The target is the ribosomal silencing factor RsfS from Verrucomicrobiales.

Target sequence: MEDLEIARACALYADDKKAENIRILDLRGLSPISDYFVLCTALSTPQLRAVRDEIIERMKEEHATAPSVKDGNFESQWIILVYGSVMVHILTPEKREYYALEELWGDAPELALTVEKPAPEPKAKKTPAKKAAAKKAPAKRAAKKKAD

Starting minibinder: PPRRRYFELDVGGERVYLQLLRKGRRGEGVHLGFIVLTEDRVGIIDFDVYRDDDGRYRFVIVDASDSLDDAFRAELAAAIQRNADRIVEVLLLN

Structure prediction before any mutation:
Amino acid sequence: MEDLEIARACALYADDKKAENIRILDLRGLSPISDYFVLCTALSTPQLRAVRDEIIERMKEEHATAPSVKDGNFESQWIILVYGSVMVHILTPEKREYYALEELWGDAPELALTVEKPAPEPKAKKTPAKKAAAKKAPAKRAAKKKAD
Amino acid sequence: PPRRRYFELDVGGERVYLQLLRKGRRGEGVHLGFIVLTEDRVGIIDFDVYRDDDGRYRFVIVDASDSLDDAFRAELAAAIQRNADRIVEVLLLN
């Protein structure tokens, strides 16, 4: 799985839990520690936990991938998940504004969140709960939940 | 050349990256925040930085992620303190 695909999957899963202001920054050539930042905002500590858990669970279930390192708990106002060269930042509004990572990385291109590929349905019949999550047939929900 | 936004330090034989996260004023001193990344850790650490009576820069931890245990924090703070002049020169004076 390509790292940009990981970044977009994480962004999609954050969107499914109604995270706001979701952005992907391209740090290739600018930072030695990450190729992509995924930034998103959770409005409360319970939502921050829900976003974290959704990303971790869906990455495991759909892509067999766990974070290599992570920081923060549900009481934190900032959670970091690292998937290879992708660093996911889940922040409350106060932390998002205070640290202003977009300004720090203002020279990084922003990449589109959307992937134009809804999952084909043929395999869904044998997978148990993914279709229950098919309410999360992700493209459909992502379209309804565009943060703008 | 663009201002450097990270440092690489050797902490007990381990490579540690410090990614500048924020700098700001705090009373007579400065607040510096970093993302800390190693092979098996990621976390956030915040310092207050001030000059002591001898004119040396002092870095005092004011907050740190739980993922950065106390032994690691102590070694990291010591390494930062040993490089304090260089860190201040790059981040605060330029």

Nothing was tested in a lab, so the structures and outcomes below are all computed predictions.

The binder edit V42->L was predicted to make it less sticky toward the target. V42, on the binder's fourth strand, had packed against target V69, K70, I80 and V82. Leucine reached D71 but lost V82. Both side chains are hydrophobic, so the difference probably came from shape, with compact valine fitting this patch better.

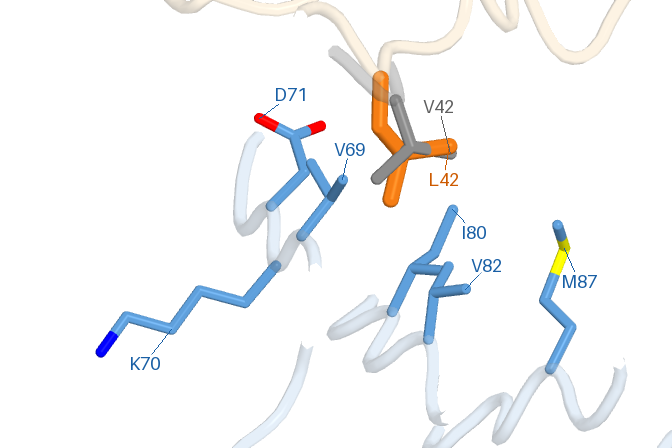
V42->L, with the old side chain in gray, the new one in orange, and target V69, K70, D71, I80, V82 and M87 in blue. The close-ups each come from a single predicted structure, whose polar contacts are dashed; the text goes by what most predictions agree on, which may be fewer bonds.

Set against the best design so far, still the starting one, a variant with Y6->E, H31->I and V42->R had far inferior predicted binding. No reliable pose emerged. Binder Y6 had rested on target P32, while H31 only grazed target Y98. Putting a charge into the greasy patch around V42 could have been costly, but the three edits cannot be separated.

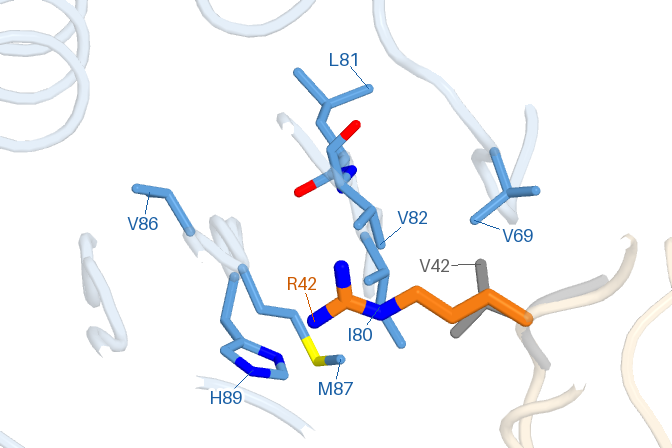
V42->R laid onto the earlier design's pose, with target V69, I80, V82 and M87.

With R22->M, the binder's predicted affinity fell. From the second strand, R22 had packed against target Y98 and Y99 and hydrogen-bonded to both the side chain and backbone of Y98. Methionine kept the packing but lost the bonds, suggesting that a long side chain alone was not enough here.

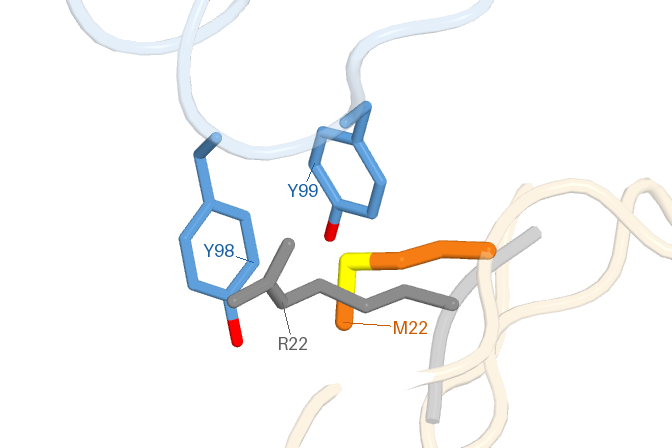
R22->M beside target Y98 and Y99.

With L21->R, the modelled hold on the target loosened. Arginine packed against target W78 and Y99 just as leucine had, while binder Y17 lost contact with target P32. The contacts explain little, though a bulky, charged group may have been awkward in this largely nonpolar spot.

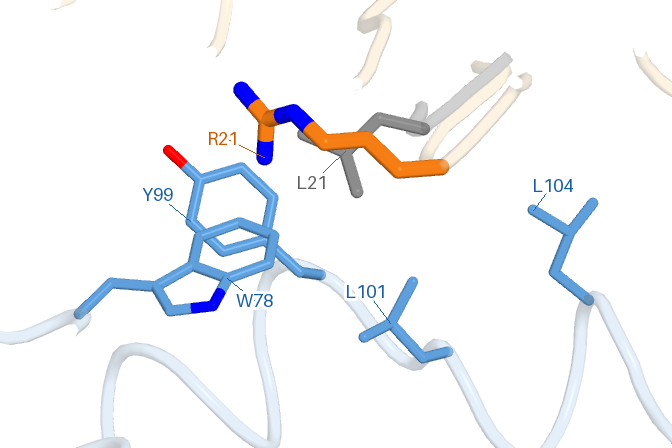
L21->R among target W78, Y99, L101 and L104.

G43->Q made the binder far less sticky in the prediction. Both residues only brushed target D71, but the pose moved. Binder R22 lost its bond to the backbone of target Y98, binder V42 left target K70, and binder S67 lost its bond to D71. This fourth-strand position may have had no room for so large a side chain.

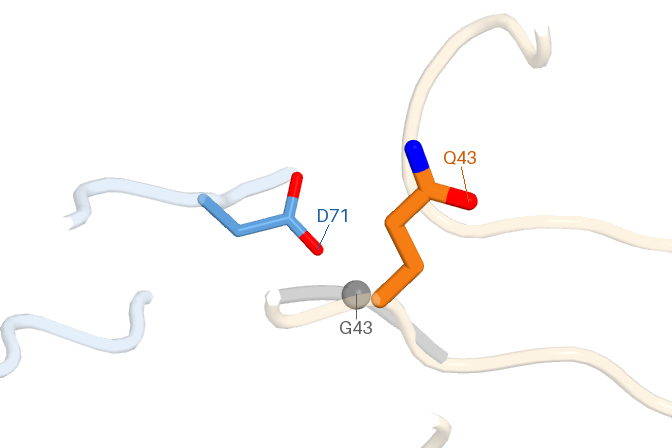
G43->Q next to target D71.

The V42->Y variant's computed binding was inferior to that of the best design so far. Tyrosine kept target V69 and V82 but traded K70 and I80 for I33 and M87. The binder shifted, and its R22 came away from target Y98. As with leucine, a larger side chain seemed to fit poorly.

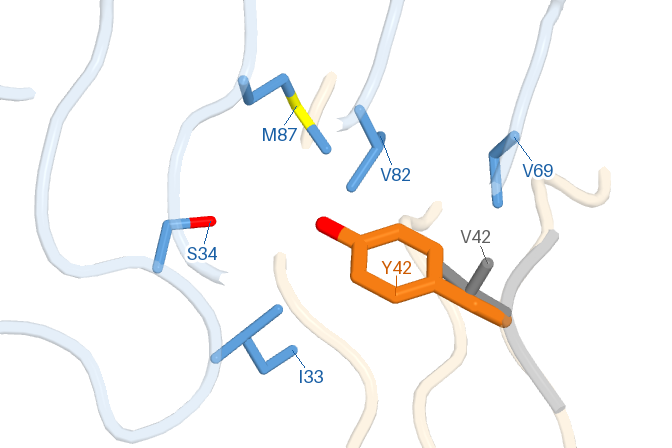
V42->Y, with the old binder laid onto the new pose, near target I33, V69, V82 and M87.

With R22->Y, predicted affinity dropped. Tyrosine packed against target Y99 but lost all of arginine's contacts with Y98, and binder Y17 left target P32. Neither replacement at position 22 bonded to the Y98 backbone, which hints that arginine's reach and hydrogen-bond donors mattered.

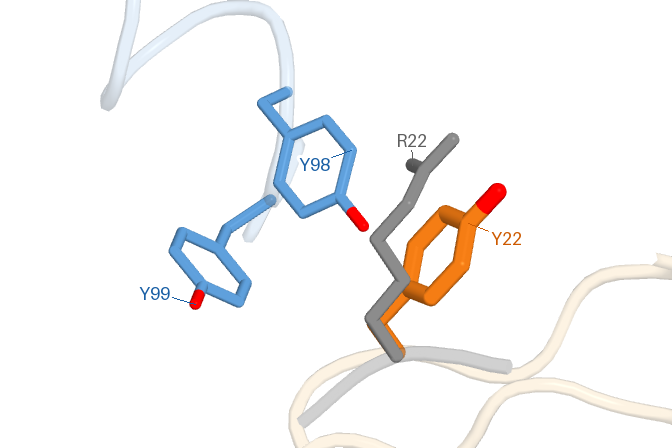
R22->Y beside target Y98 and Y99.

With L20->A, the predicted hold tightened greatly, and this became the best design so far. Leucine and alanine, on the second strand, both only skimmed target L104. Binder I35 gained packing against target W78, while binder R5 lost its salt bridge to target D107 and binder R22 lost its contacts with the Y98 side chain. These changes do not explain so large a gain, although removing bulk may have let the binder's sheet settle better.

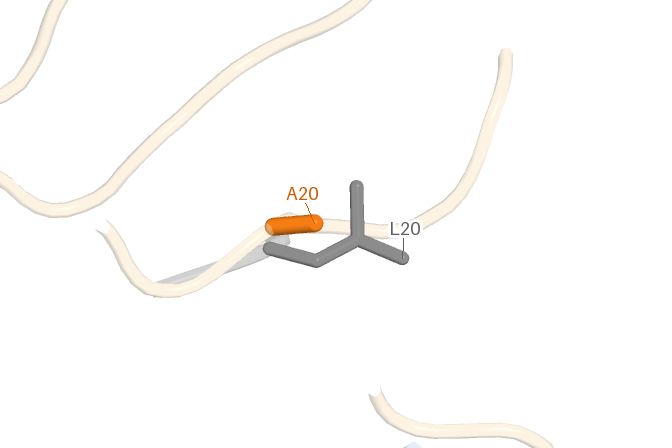
L20->A, with the old binder laid onto the new pose and no target residue close enough to draw.

On that new background, V42->S, D66->L and R86->K together were predicted to make the binder far less sticky. It had no dependable pose. Serine offered little to the hydrophobic patch that V42 had covered, and leucine could not replace the hydrogen bond from binder loop residue D66 to target N73. Binder R86 had made no lasting contact. Either loss could have hurt, but neither was tested alone.

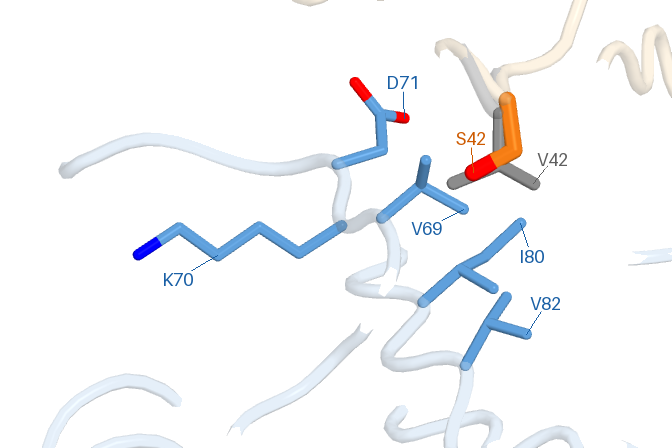
V42->S laid onto the earlier design's pose, with target V69, K70, D71, I80 and V82.

The L21->S variant was indistinguishable in predicted binding from the best design so far and was not kept. Serine gave up leucine's packing against target W78 and Y99. The pose shifted, binder R5 regained target W105 and D107, and binder Y6 reached target I33, while binder Q19 left W105. Leucine's packing was apparently dispensable, perhaps because other contacts compensated.

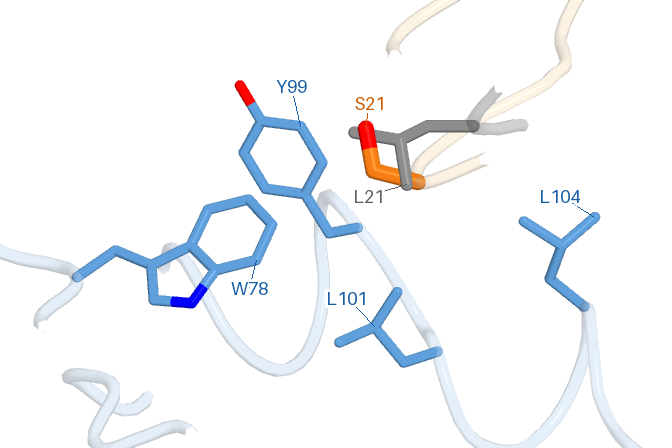
L21->S among target W78, Y99, L101 and L104.

With R86->A, computed affinity fell. Neither residue at this position in the binder's helix touched the target consistently, and binder R5 and R22 actually gained contacts. The interface therefore does not explain the result, and an effect on the binder's own fold is only a guess.

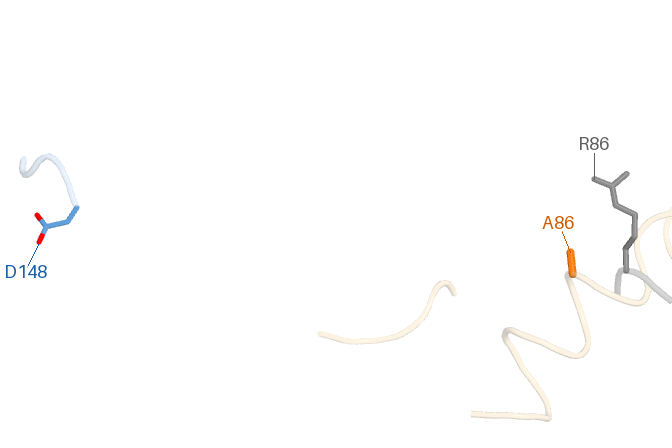
R86->A with target D148.

With E8->R, Q19->N and R86->K, the expected hold loosened. Binder positions 8 and 86 stayed without stable target contacts. Asparagine kept glutamine's packing against target I33 and W105 and added a hydrogen bond to target S31, while binder I35 moved from target W78 to I33. No single edit can be blamed.

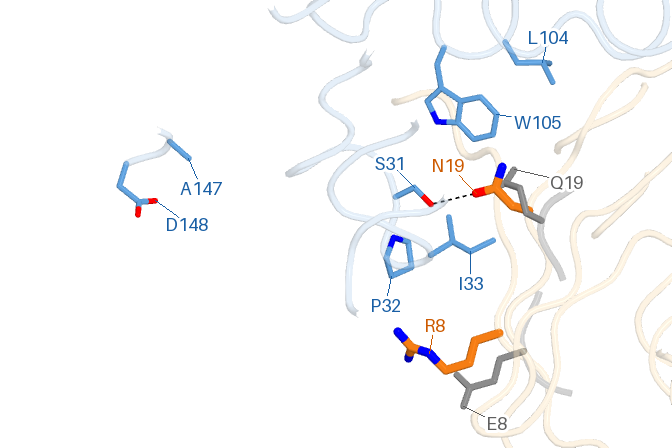
Q19->N and E8->R, with target S31, P32, I33, L104 and W105.

E8->W left the binder less sticky in the prediction. Glutamate, on the first strand, had made no steady contact, whereas tryptophan packed against target P32 and I33, and binder R5 regained target W105 and D107. The added contacts do not account for the decline, and they show that touching more of the target need not help.

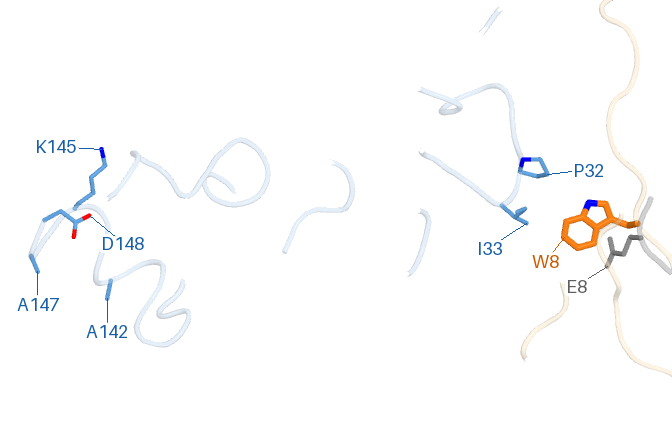
E8->W near target P32 and I33.

The E39->Q variant matched the best design so far in predicted binding and was not carried forward. This binder loop residue only grazed target V69 in either form, so its negative charge seemed to matter little.

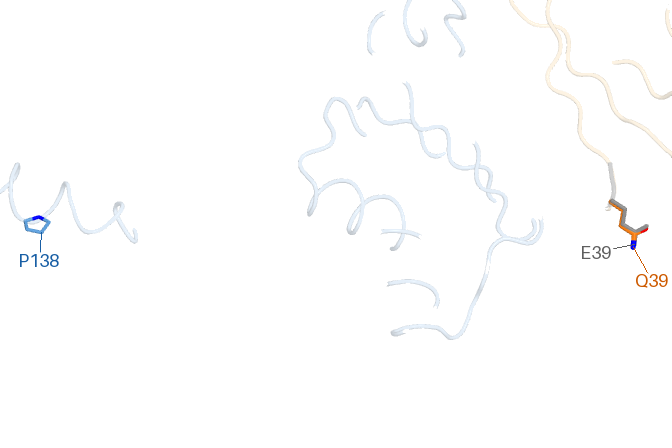
E39->Q with target P138.

With Y6->D, L21->Y and H31->K, predicted affinity fell sharply. Aspartate hydrogen-bonded to target S31 and packed along S31, P32 and I33, while the new tyrosine added target L101 to leucine's contacts. Lysine lost the hydrogen bond and packing that binder H31 by then had with target Y98. Binder Q19, L37 and I44 also lost packing against target W105, I33 and I80, respectively. Losing the histidine or crowding position 21 may have contributed, but neither was isolated.

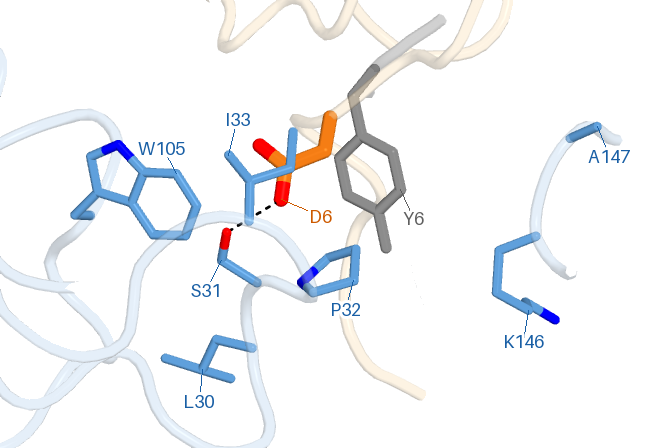
Y6->D with target L30, S31, P32, I33 and W105.

With Y6->W, L21->S and I44->T, the modelled hold tightened, and all three joined L20->A in the best design so far. Tryptophan covered target S31, P32 and I33, where tyrosine had packed only against P32. Serine again made only glancing contact, and threonine kept target W78 but let go of I80. In the shifted pose, binder P2 met target L30 and binder R5 regained W105 and D107, while binder Q19 left W105 and L37 left I33. A broad ring plausibly suited the proline-containing loop, but the gain belongs to the combination, and L21->S alone had been neutral.

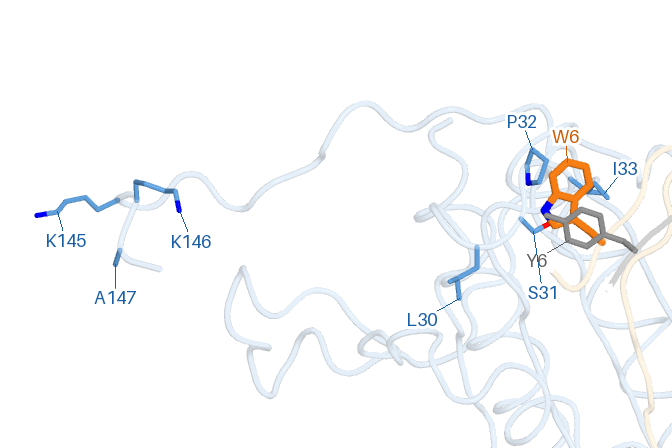
Y6->W with target L30, S31, P32 and I33.

R5->S, W6->Y and Q19->M left the binder's predicted stickiness about the same and were not kept. Serine retained target W105 but lost arginine's salt bridge to D107 and its bond to the L104 backbone. Tyrosine covered the same loop residues as tryptophan. Methionine exchanged glutamine's hydrogen bonds to target S31 and S34 for packing against S34, F37 and W105, while keeping I33. Gains and losses may have cancelled, but tryptophan did not appear essential for covering that loop.

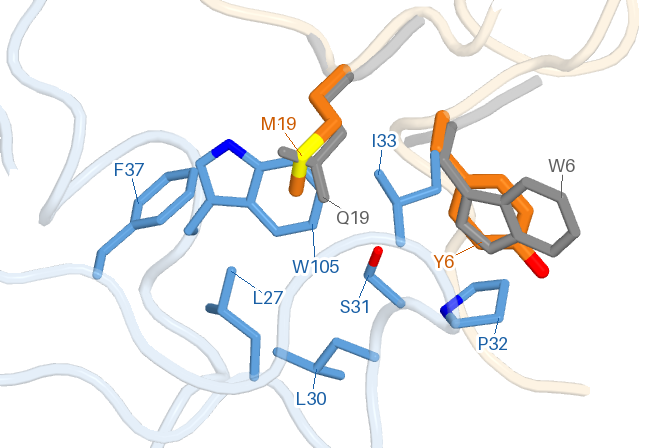
Q19->M and W6->Y, with target L30, S31, P32, I33, F37 and W105.

The R51->E variant could not be told apart from the best design so far in predicted binding, and it was dropped. Neither side chain at this fourth-strand position made lasting contact with the target, which probably explains why reversing the charge was tolerated.

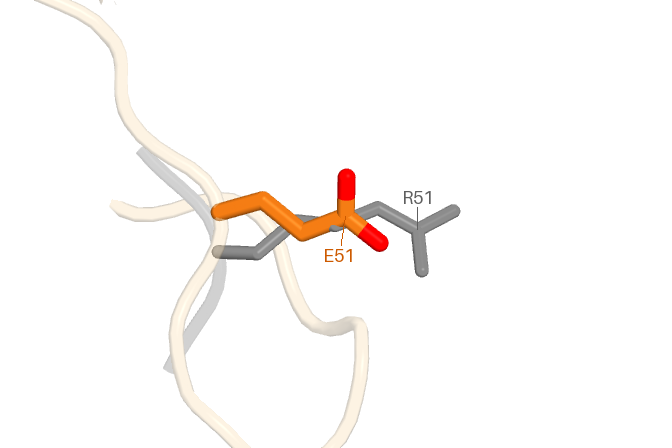
R51->E, with no target residue close enough to draw.

The best design overall carried Y6->W, L20->A, L21->S and I44->T. Its interface was modelled with confidence, and its predicted binding was far better than that of the starting design.

Final sequence: PPRRRWFELDVGGERVYLQASRKGRRGEGVHLGFIVLTEDRVGTIDFDVYRDDDGRYRFVIVDASDSLDDAFRAELAAAIQRNADRIVEVLLLN

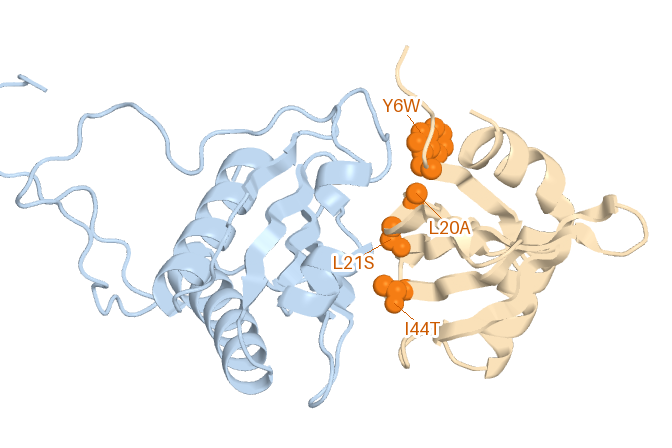
The whole final complex, with the target in pale blue, the binder in pale orange, and side chains that differ from the start as orange spheres.

For this target, the predictions favored a close-fitting binder sheet with small side chains in several places. The clearest gain came from alanine at binder position 20, whose backbone bonded to target W105 in the final design. Valine at 42 suited the patch around target V69, I80 and V82 better than leucine or tyrosine, and glycine at 43 did far better than glutamine. Serine at 21 and threonine at 44 worked as part of a combination, with binder T44 and I35 resting against target W78.

Around that center, the favored design laid an aromatic residue at binder position 6 over target S31, P32 and I33, with binder Y17 and Q19 on the same loop. Binder R22, H31 and D46 hydrogen-bonded to target Y98 and Y99, and binder S65, D66 and S67 bonded to target D71 and N73. Of these polar residues, only R22 was tested alone, and arginine was preferred. The salt bridge from binder R5 to target D107 appeared optional.

The predictions argued against added bulk at binder positions 42 and 43, arginine at 21, tryptophan at 8 and alanine at 86. Extra contacts were a poor guide on their own, since several variants gained them and were still predicted to bind less well.